# Shaping a minibinder for a DUF2867 protein

## The starting design and its site

We began with an 85-residue minibinder whose two helices lay across a largely hydrophobic surface of a DUF2867 domain-containing protein from Photobacterium.

The starting design: DIIIIILLLIAALMMSKFDEYEDIFDELEEKYEEREEKKEKLEKGGDDDELEKEIEKLEKEIEKLEKKLDVLMPLYFIFMIFFMN

The target, possibly a single domain of that protein: MIKTVSVPRSPLLEQSLPEAQFADAYEVALADPSQDIWEITYKLFTEGQQDWIKALMGLRNLLVAPFGLKTGPMNDGEQVSQERIGIFKVYEKTGNEVLLGENDRHLDFRISVLKDETNSTLTVTTQVDMHNVLGRAYMRVIEPFHRMIVKSMIRQAKNKGVF

The predicted pose of the binder on its target:
């Protein structure tokens, strides 16, 4: 069962995105509290349809490259200065938490995957710092879909035995 | 800008299907809870062929609903990818 919970206290999130205006958190039971948090996080975000995401990033980069817009690195084995899982940058890794996200001109976001070994739980937290009207408009459109997507990703990973 | 046109098209598609996806998602949540309750009964009660058949039917219903939602995740990530710069 996936529970909606209060955002856990996380120094990583506080340091990375102190001005976030949006936050939600979802908690689920963790079958093996000793499982490596990096393995859990990597599989959580790659067991979905990441191959089609790579194709779409390639298409986006092709469409915008002639206009001088920044192309992002892909999760395809390219050498980059910062570690990534798909479209997300890895900001921090600890023994019990992985912090992902991206900065954009309209909004910054972070996704925290935090395990609690004592209570055998996994919490996926999203925080967003919206910079302008377009960032706020985006969040108004995406917010209801966001909850469906995050719950679906967690459930799919649970069903596949990822955690 | 071509990116803006793409974002508007994806947003329109997502919004036109939102009520359908929400209904499917809500039904799926109910069936997951029902499945969990029945599996707990089976574990506590031992052999129960009728309960096993009920769980099997429920698994098939869940699978059908999951397939209907399979397109939502790509649409969400497409919208995010084109929004981010």
């Amino acid at each position: 069962m996936i529970k909606t919970v209060s955002v856990p206290r996380s120094p990583l999130l506080e340091q990375s995105l102190p001005e976030a205006q949006f936050a939600d958190a979802y908690e689920v039971a963790l079958a093996d509290p000793s499982q490596d948090i990096w393995e859990i996080t990597y599989k959580l975000f790659t067991e979905g349809q990441q191959d089609w995401i790579k194709a779409l990033m390639g298409l986006r980069n092709l469409l915008v490259a002639p206009f001088g817009l920044k192309t992002g690195p892909m999760n395809d084995g390219e050498q980059v200065s910062q570690e990534r899982i798909g479209i997300f940058k890895v900001y921090e890794k600890t023994g019990n938490e992985v912090l992902l996200g991206e900065n954009d001109r309209h909004l910054d976001f972070r996704i925290s995957v935090l395990k609690d070994e004592t209570n055998s739980t996994l919490t996926v937290t999203t925080q967003v710092d919206m910079h302008n009207v377009l960032g706020r408009a985006y969040m108004r459109v995406i917010e209801p879909f966001h909850r469906m997507i995050v719950k679906s990703m967690i459930r799919q990973a649970k069903n596949k035995g990822v955690f | 800008d071509i990116i803006i046109i793409i974002l508007l098209l994806i947003a329109a598609l997502m919004m036109s299907k939102f009520d359908e996806y929400e209904d499917i998602f809500d039904e799926l949540e109910e069936k997951y809870e029902e499945r969990e309750e029945k599996k707990e009964k089976l574990e506590k009660g031992g052999d129960d062929d009728e309960l096993e058949k009920e769980i099997e039917k429920l698994e098939k219903e869940i699978e059908k609903l999951e397939k209907k939602l399979d397109v939502l995740m790509p649409l969400y990530f497409i919208f995010m990818i084109f929004f981010m710069n």

Every structure and every effect on binding here was computed, not measured.

The binder's first helix ran along the target helix that carries P144, F145, M148, K151 and R155. Its second helix set L72 and Y76 against target F145 and I149. A hydrophobic stretch at the binder's C-terminal end then reached target loop residues, including I87, F88 and L107.

Each candidate was made by mutating the best binder so far, which we'll call the reference, and was compared with it.

## Around target F145 and the loops

Upon F18Y, the complex was predicted to form more readily. On the first helix, the phenylalanine had rested against target P144, F145 and M148, and tyrosine kept the same partners. The contacts did not reveal why an added hydroxyl helped. This candidate became the reference.

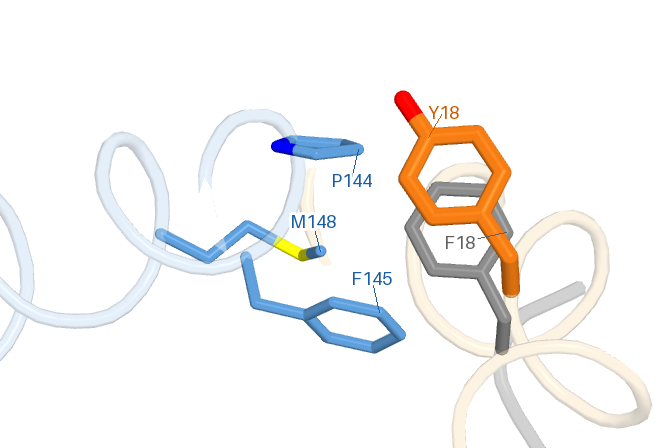
F18Y beside target P144, F145 and M148, with the old side chain in gray, the new one in orange and target residues in blue. Only one of the repeated predictions is pictured each time, with dashes for its possible hydrogen bonds; the text follows the consensus of the predictions, so the two can differ.

For the M80Y and F83M variant, the predicted strength of binding shrank sharply. Near the end of the second helix, M80 had touched target I87 and F88, while F83 lay against target H106, L107, L134 and Y138. The candidate could not be placed reliably on the target. Moving the aromatic bulk may have spoiled the fit, but we couldn't separate the two mutations.

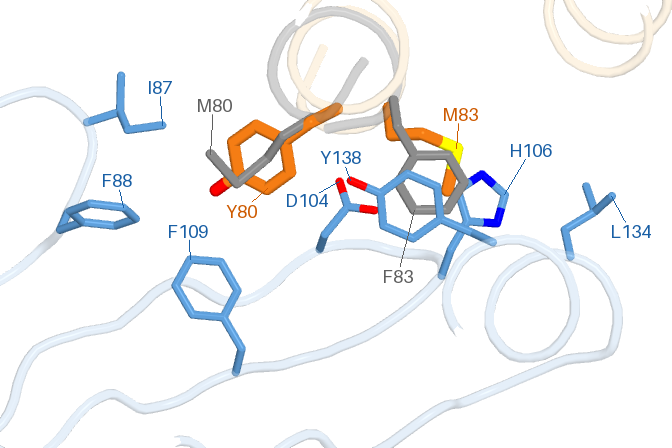
M80Y and F83M with target I87, F88, H106, L134 and Y138.

Following L72Y, the complex showed impaired binding in the model. This second-helix leucine had nestled against target F145, M148 and I149, whereas tyrosine found no lasting partner. The hydrogen bond from binder Y76 to target H146 also disappeared, so the larger ring perhaps disturbed its neighbours. We kept leucine.

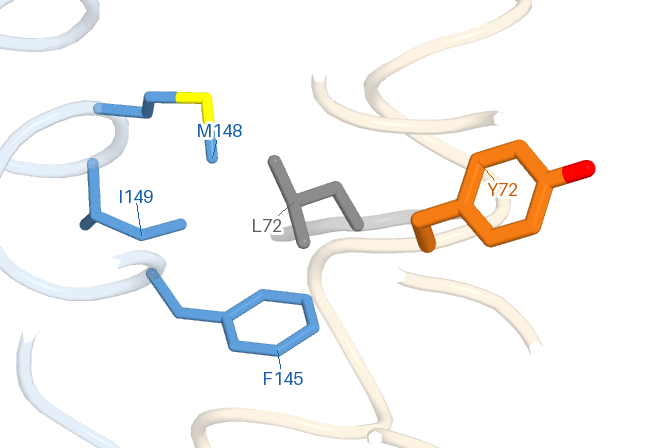
L72Y near target F145, M148 and I149.

Upon Y18L, the complex was expected to form more readily. Leucine held on to target P144 and F145 but let go of M148, which binder E22 now touched. Binder A11 also reached target V141. A more compact hydrophobic side chain may have let the first helix settle better, and L18 went into the reference.

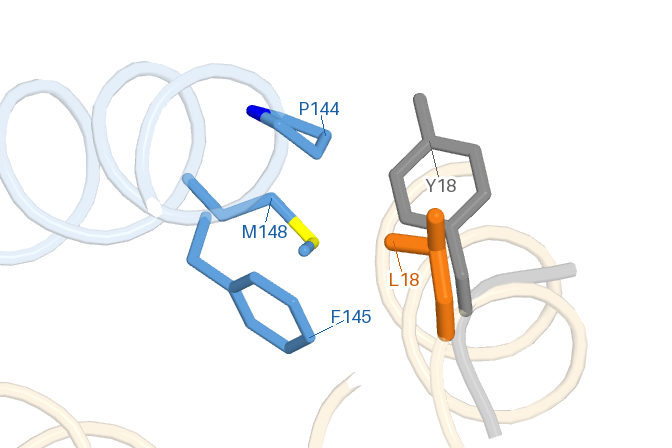
Y18L with target P144, F145 and M148.

For the variant combining L18Y, F79L and M80H, computed binding weakened greatly. Tyrosine regained target M148, though we had just seen it do worse than leucine. F79 had covered target Y138, V141 and I142, but L79 only grazed Y138 and I142. The more polar H80 met target I87 and F109 in place of F88. Any of these could have contributed, and none was kept.

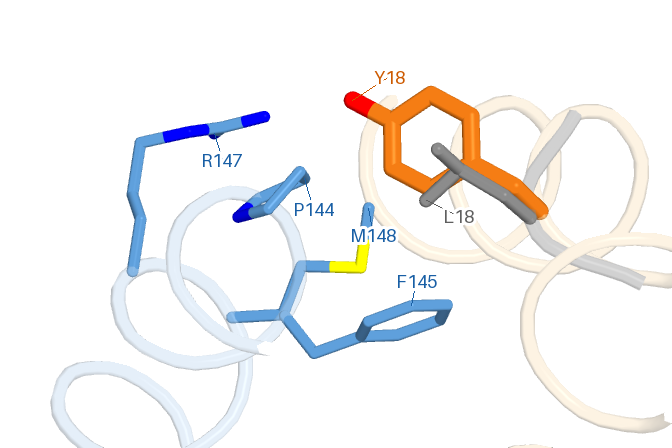
L18Y alongside target P144, F145, R147 and M148.

Following M15T and F82Y, predicted binding was severely impaired. In the reference, M15 on the first helix had leaned on target V141, and F82 on the second had just brushed target L63. Both mutations put hydroxyls near hydrophobic partners, which may have been costly, but there was no dependable structure of the complex to check.

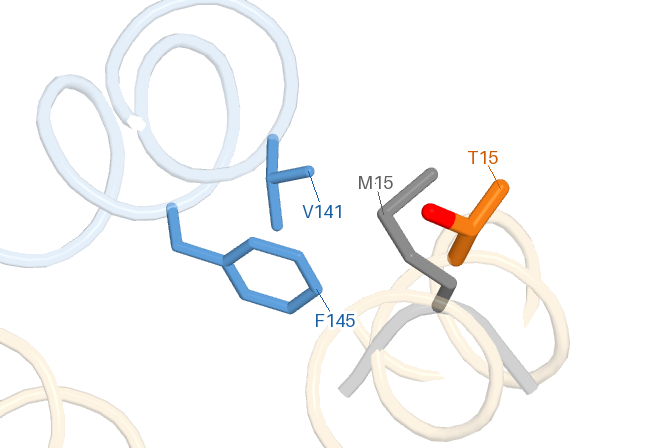
M15T near target V141 and F145.

## Along target M148 and across the hydrophobic face

Upon F25K, the complex was predicted to form far less readily, and its arrangement became uncertain. The ring, on the first helix, had lain against target R147, M148 and K151. Although two of those are charged, their long carbon chains offer a surface for packing. Lysine probably gave up that packing while bringing a positive charge close to theirs.

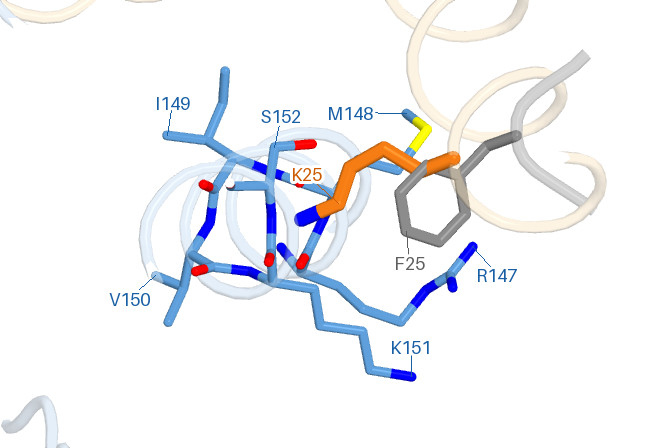
F25K overlaid on the reference pose, with target R147, M148, K151 and S152.

For the L18A variant, modelled binding strength fell steeply. Alanine still touched target F145 but no longer reached P144. On the other helix, binder L72 lost target I149 and binder F77 lost target I87. So smaller was not simply better at position 18, and leucine, which stayed, seemed to supply necessary bulk.

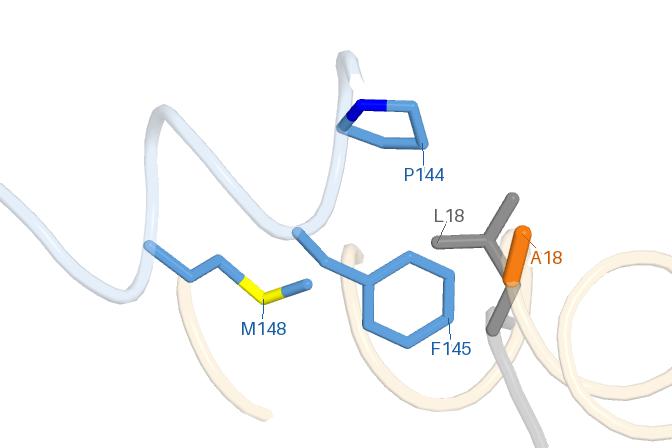
L18A with target P144, F145 and M148.

Following F25Y and F77Y, the complex showed much poorer predicted binding. Y25 kept target M148 and K151 but lost R147. On the second helix, Y77 kept target I87 and added W52. Such modest contact changes didn't explain so large a loss, though partly burying either hydroxyl might have carried a penalty.

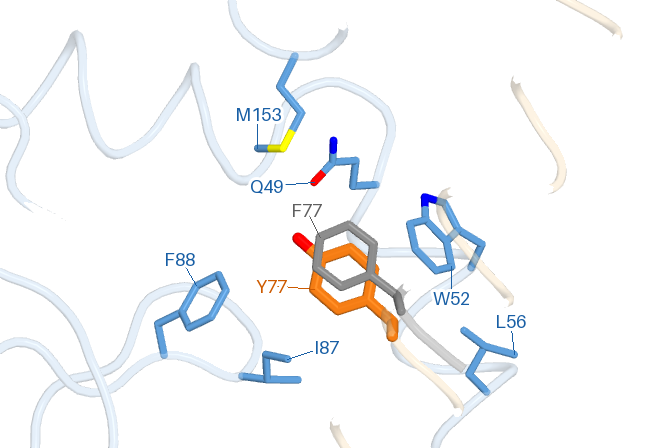
F77Y among target W52, L56, I87, F88 and M153.

Upon F79I, F83V and M84R, the modelled complex formed much less readily, with no trustworthy placement of the binder. Both rings had touched target Y138 and its hydrophobic neighbours, and M84, in the binder's tail, had rested on target D104, L107 and F109. Smaller, branched side chains and a new charge plausibly suited this patch poorly. The reference stood.

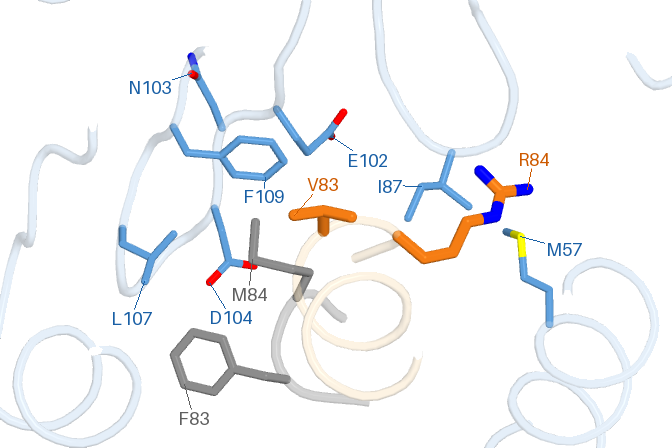
F83V and M84R overlaid on the reference pose, near target E102, D104, L107 and F109.

## Around target W52, S152 and Q156

For the L69I and P74K variant, the predicted strength of binding grew. L69 had lacked a consistent partner, while I69 lightly touched target S152. K74 lay against target W52, as proline had. Hydrogen bonds appeared from binder R35 to target N159 and from binder D70 to target Q156, although binder L72 lost target M148. Removing a proline may have relaxed the second helix, but neither mutation was tested alone. Both were carried forward.

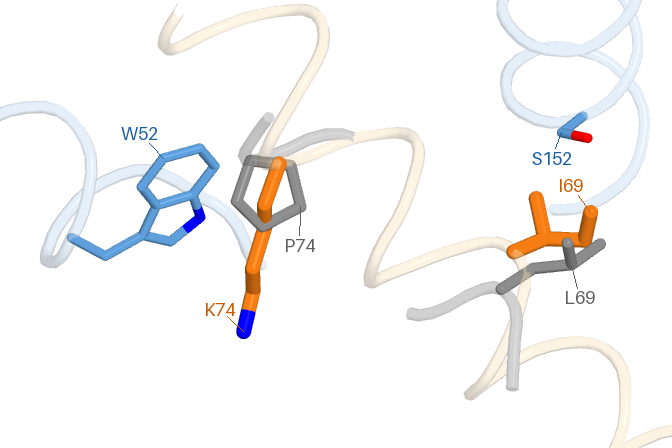
L69I and P74K with target S152 and W52.

Following L72K, computed binding was greatly impaired. Leucine had been seated against target F145 and I149, but lysine only skimmed I149, and binder M15 lost its contact with target F145. Taken with the earlier tyrosine, this suggested a site suited to a medium-sized, nonpolar side chain. Leucine again remained.

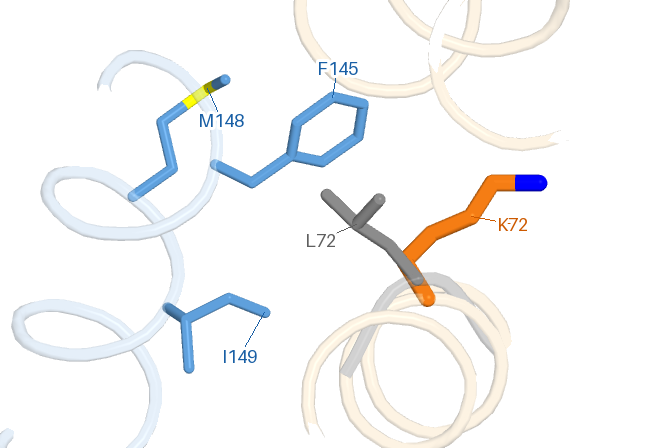
L72K beside target F145, M148 and I149.

Upon E36D, E66D and I78T, the complex was predicted to form more readily. Position 36, on the first helix, made no regular target contact before or after. On the second, E66 had only grazed target Q156 and N159, whereas the shorter D66 sat against Q156 and hydrogen-bonded to it. T78 kept target L56 but gave up W52. Elsewhere, binder Y32 reached target N159 and binder F77 reached target I149. The new hydrogen bond was a tempting explanation, but the gain belonged to the set, and all three entered the reference.

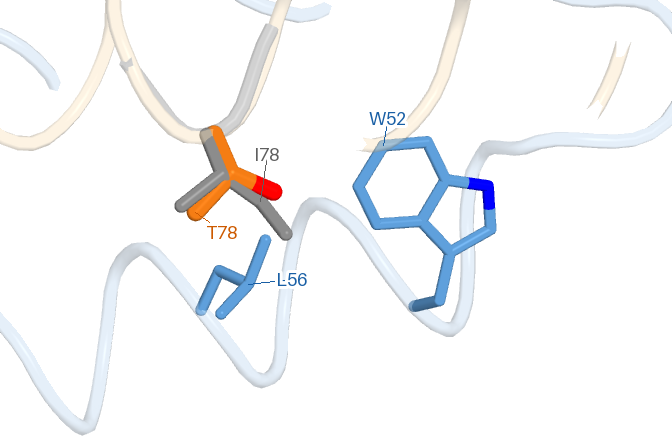
I78T next to target W52 and L56.

For the M14I and M73T variant, expected binding strength dropped a long way. Position 14 stayed against target F145. M73, however, had spanned target I149, S152 and M153, and the short threonine reached only S152. The binder shifted, gaining some hydrogen bonds but losing, among other contacts, the salt bridge from its E29 to target K151. The new bonds apparently couldn't make up for the losses.

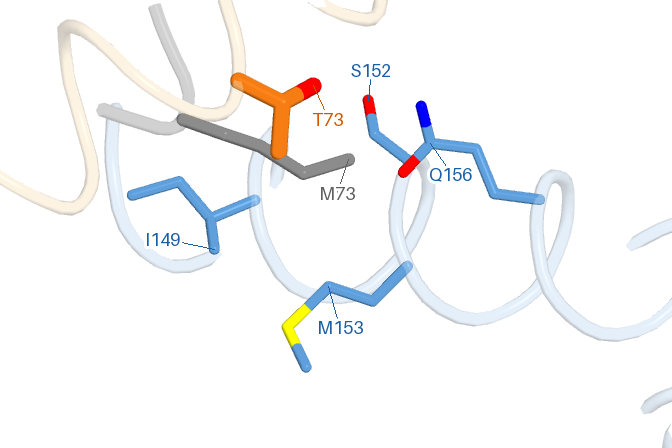
M73T with target I149, S152, M153 and Q156.

Following R35K and D70N, the complex showed essentially unchanged predicted binding. K35 hydrogen-bonded to target N159 and N70 to target Q156, just as their predecessors had, which probably explained the tolerance. With no clear gain, the reference kept R35 and D70.

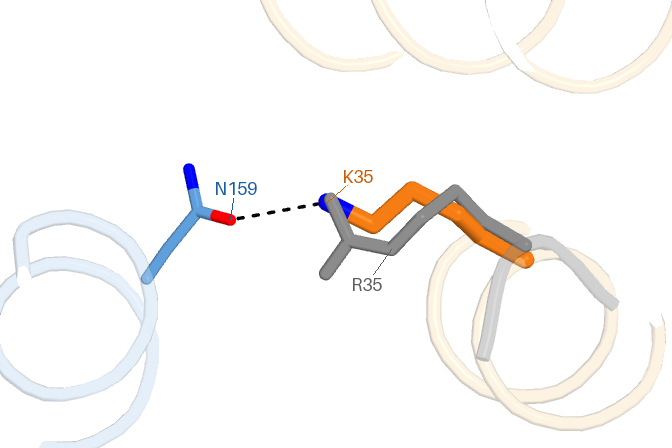
R35K beside target N159.

Upon M15I, F25Q and F79W, the complex formed far less readily in the prediction. Position 15 traded target F145 for V141. Q25 kept target M148 and hydrogen-bonded to S152 but lost K151, while W79 had the same partners as F79. Losing the ring at position 25 was a plausible cause, though the other mutations could not be ruled out.

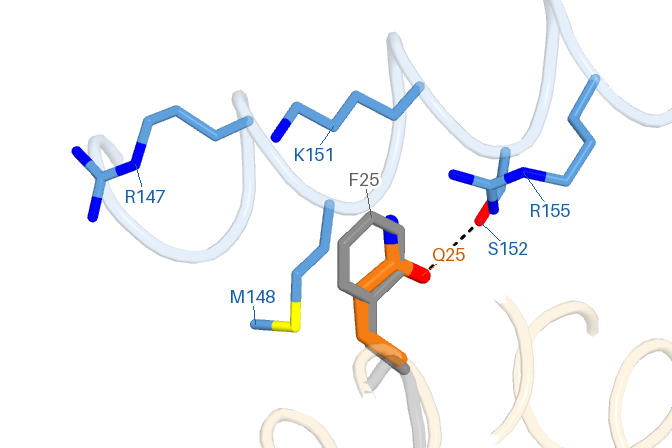
F25Q among target R147, M148, K151, S152 and R155.

## The interface as a whole

The best design was the reference carrying F18L, E36D, E66D, L69I, P74K and I78T. It was predicted to bind far better than the start, with a confidently modelled interface.

Its sequence: DIIIIILLLIAALMMSKLDEYEDIFDELEEKYEERDEKKEKLEKGGDDDELEKEIEKLEKEIEKLDKKIDVLMKLYFTFMIFFMN

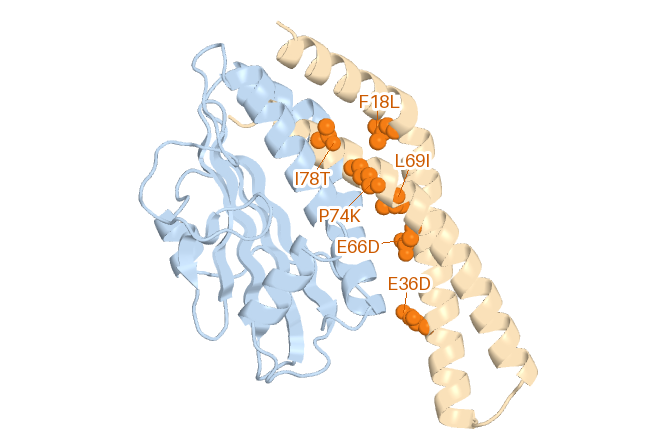
The final complex, with the target in pale blue, the binder in pale orange and side chains that differ from the start as orange spheres.

So what did this target want? The predictions favored a closely fitted hydrophobic core along target residues P144 to K151. Single mutations gave the clearest evidence: leucine at binder position 18 over either ring or alanine, leucine at 72 over tyrosine or lysine, and phenylalanine at 25 over lysine. Binder Y76 also sat in this core, hydrogen-bonded to target H146, but was never varied.

They also favored keeping binder M73, F77, F79, M80, F83 and M84 as they were, large and nonpolar, although these were only changed in combinations. At the polar edge, the better designs offered hydrogen bonds from binder positions 35, 66 and 70 to target Q156 and N159, and they had lost the proline in the second helix, again through grouped mutations. What the predictions argued against was putting charge into the core, cutting its side chains too short, or assuming that a tyrosine would fit wherever a hydrophobic residue had been.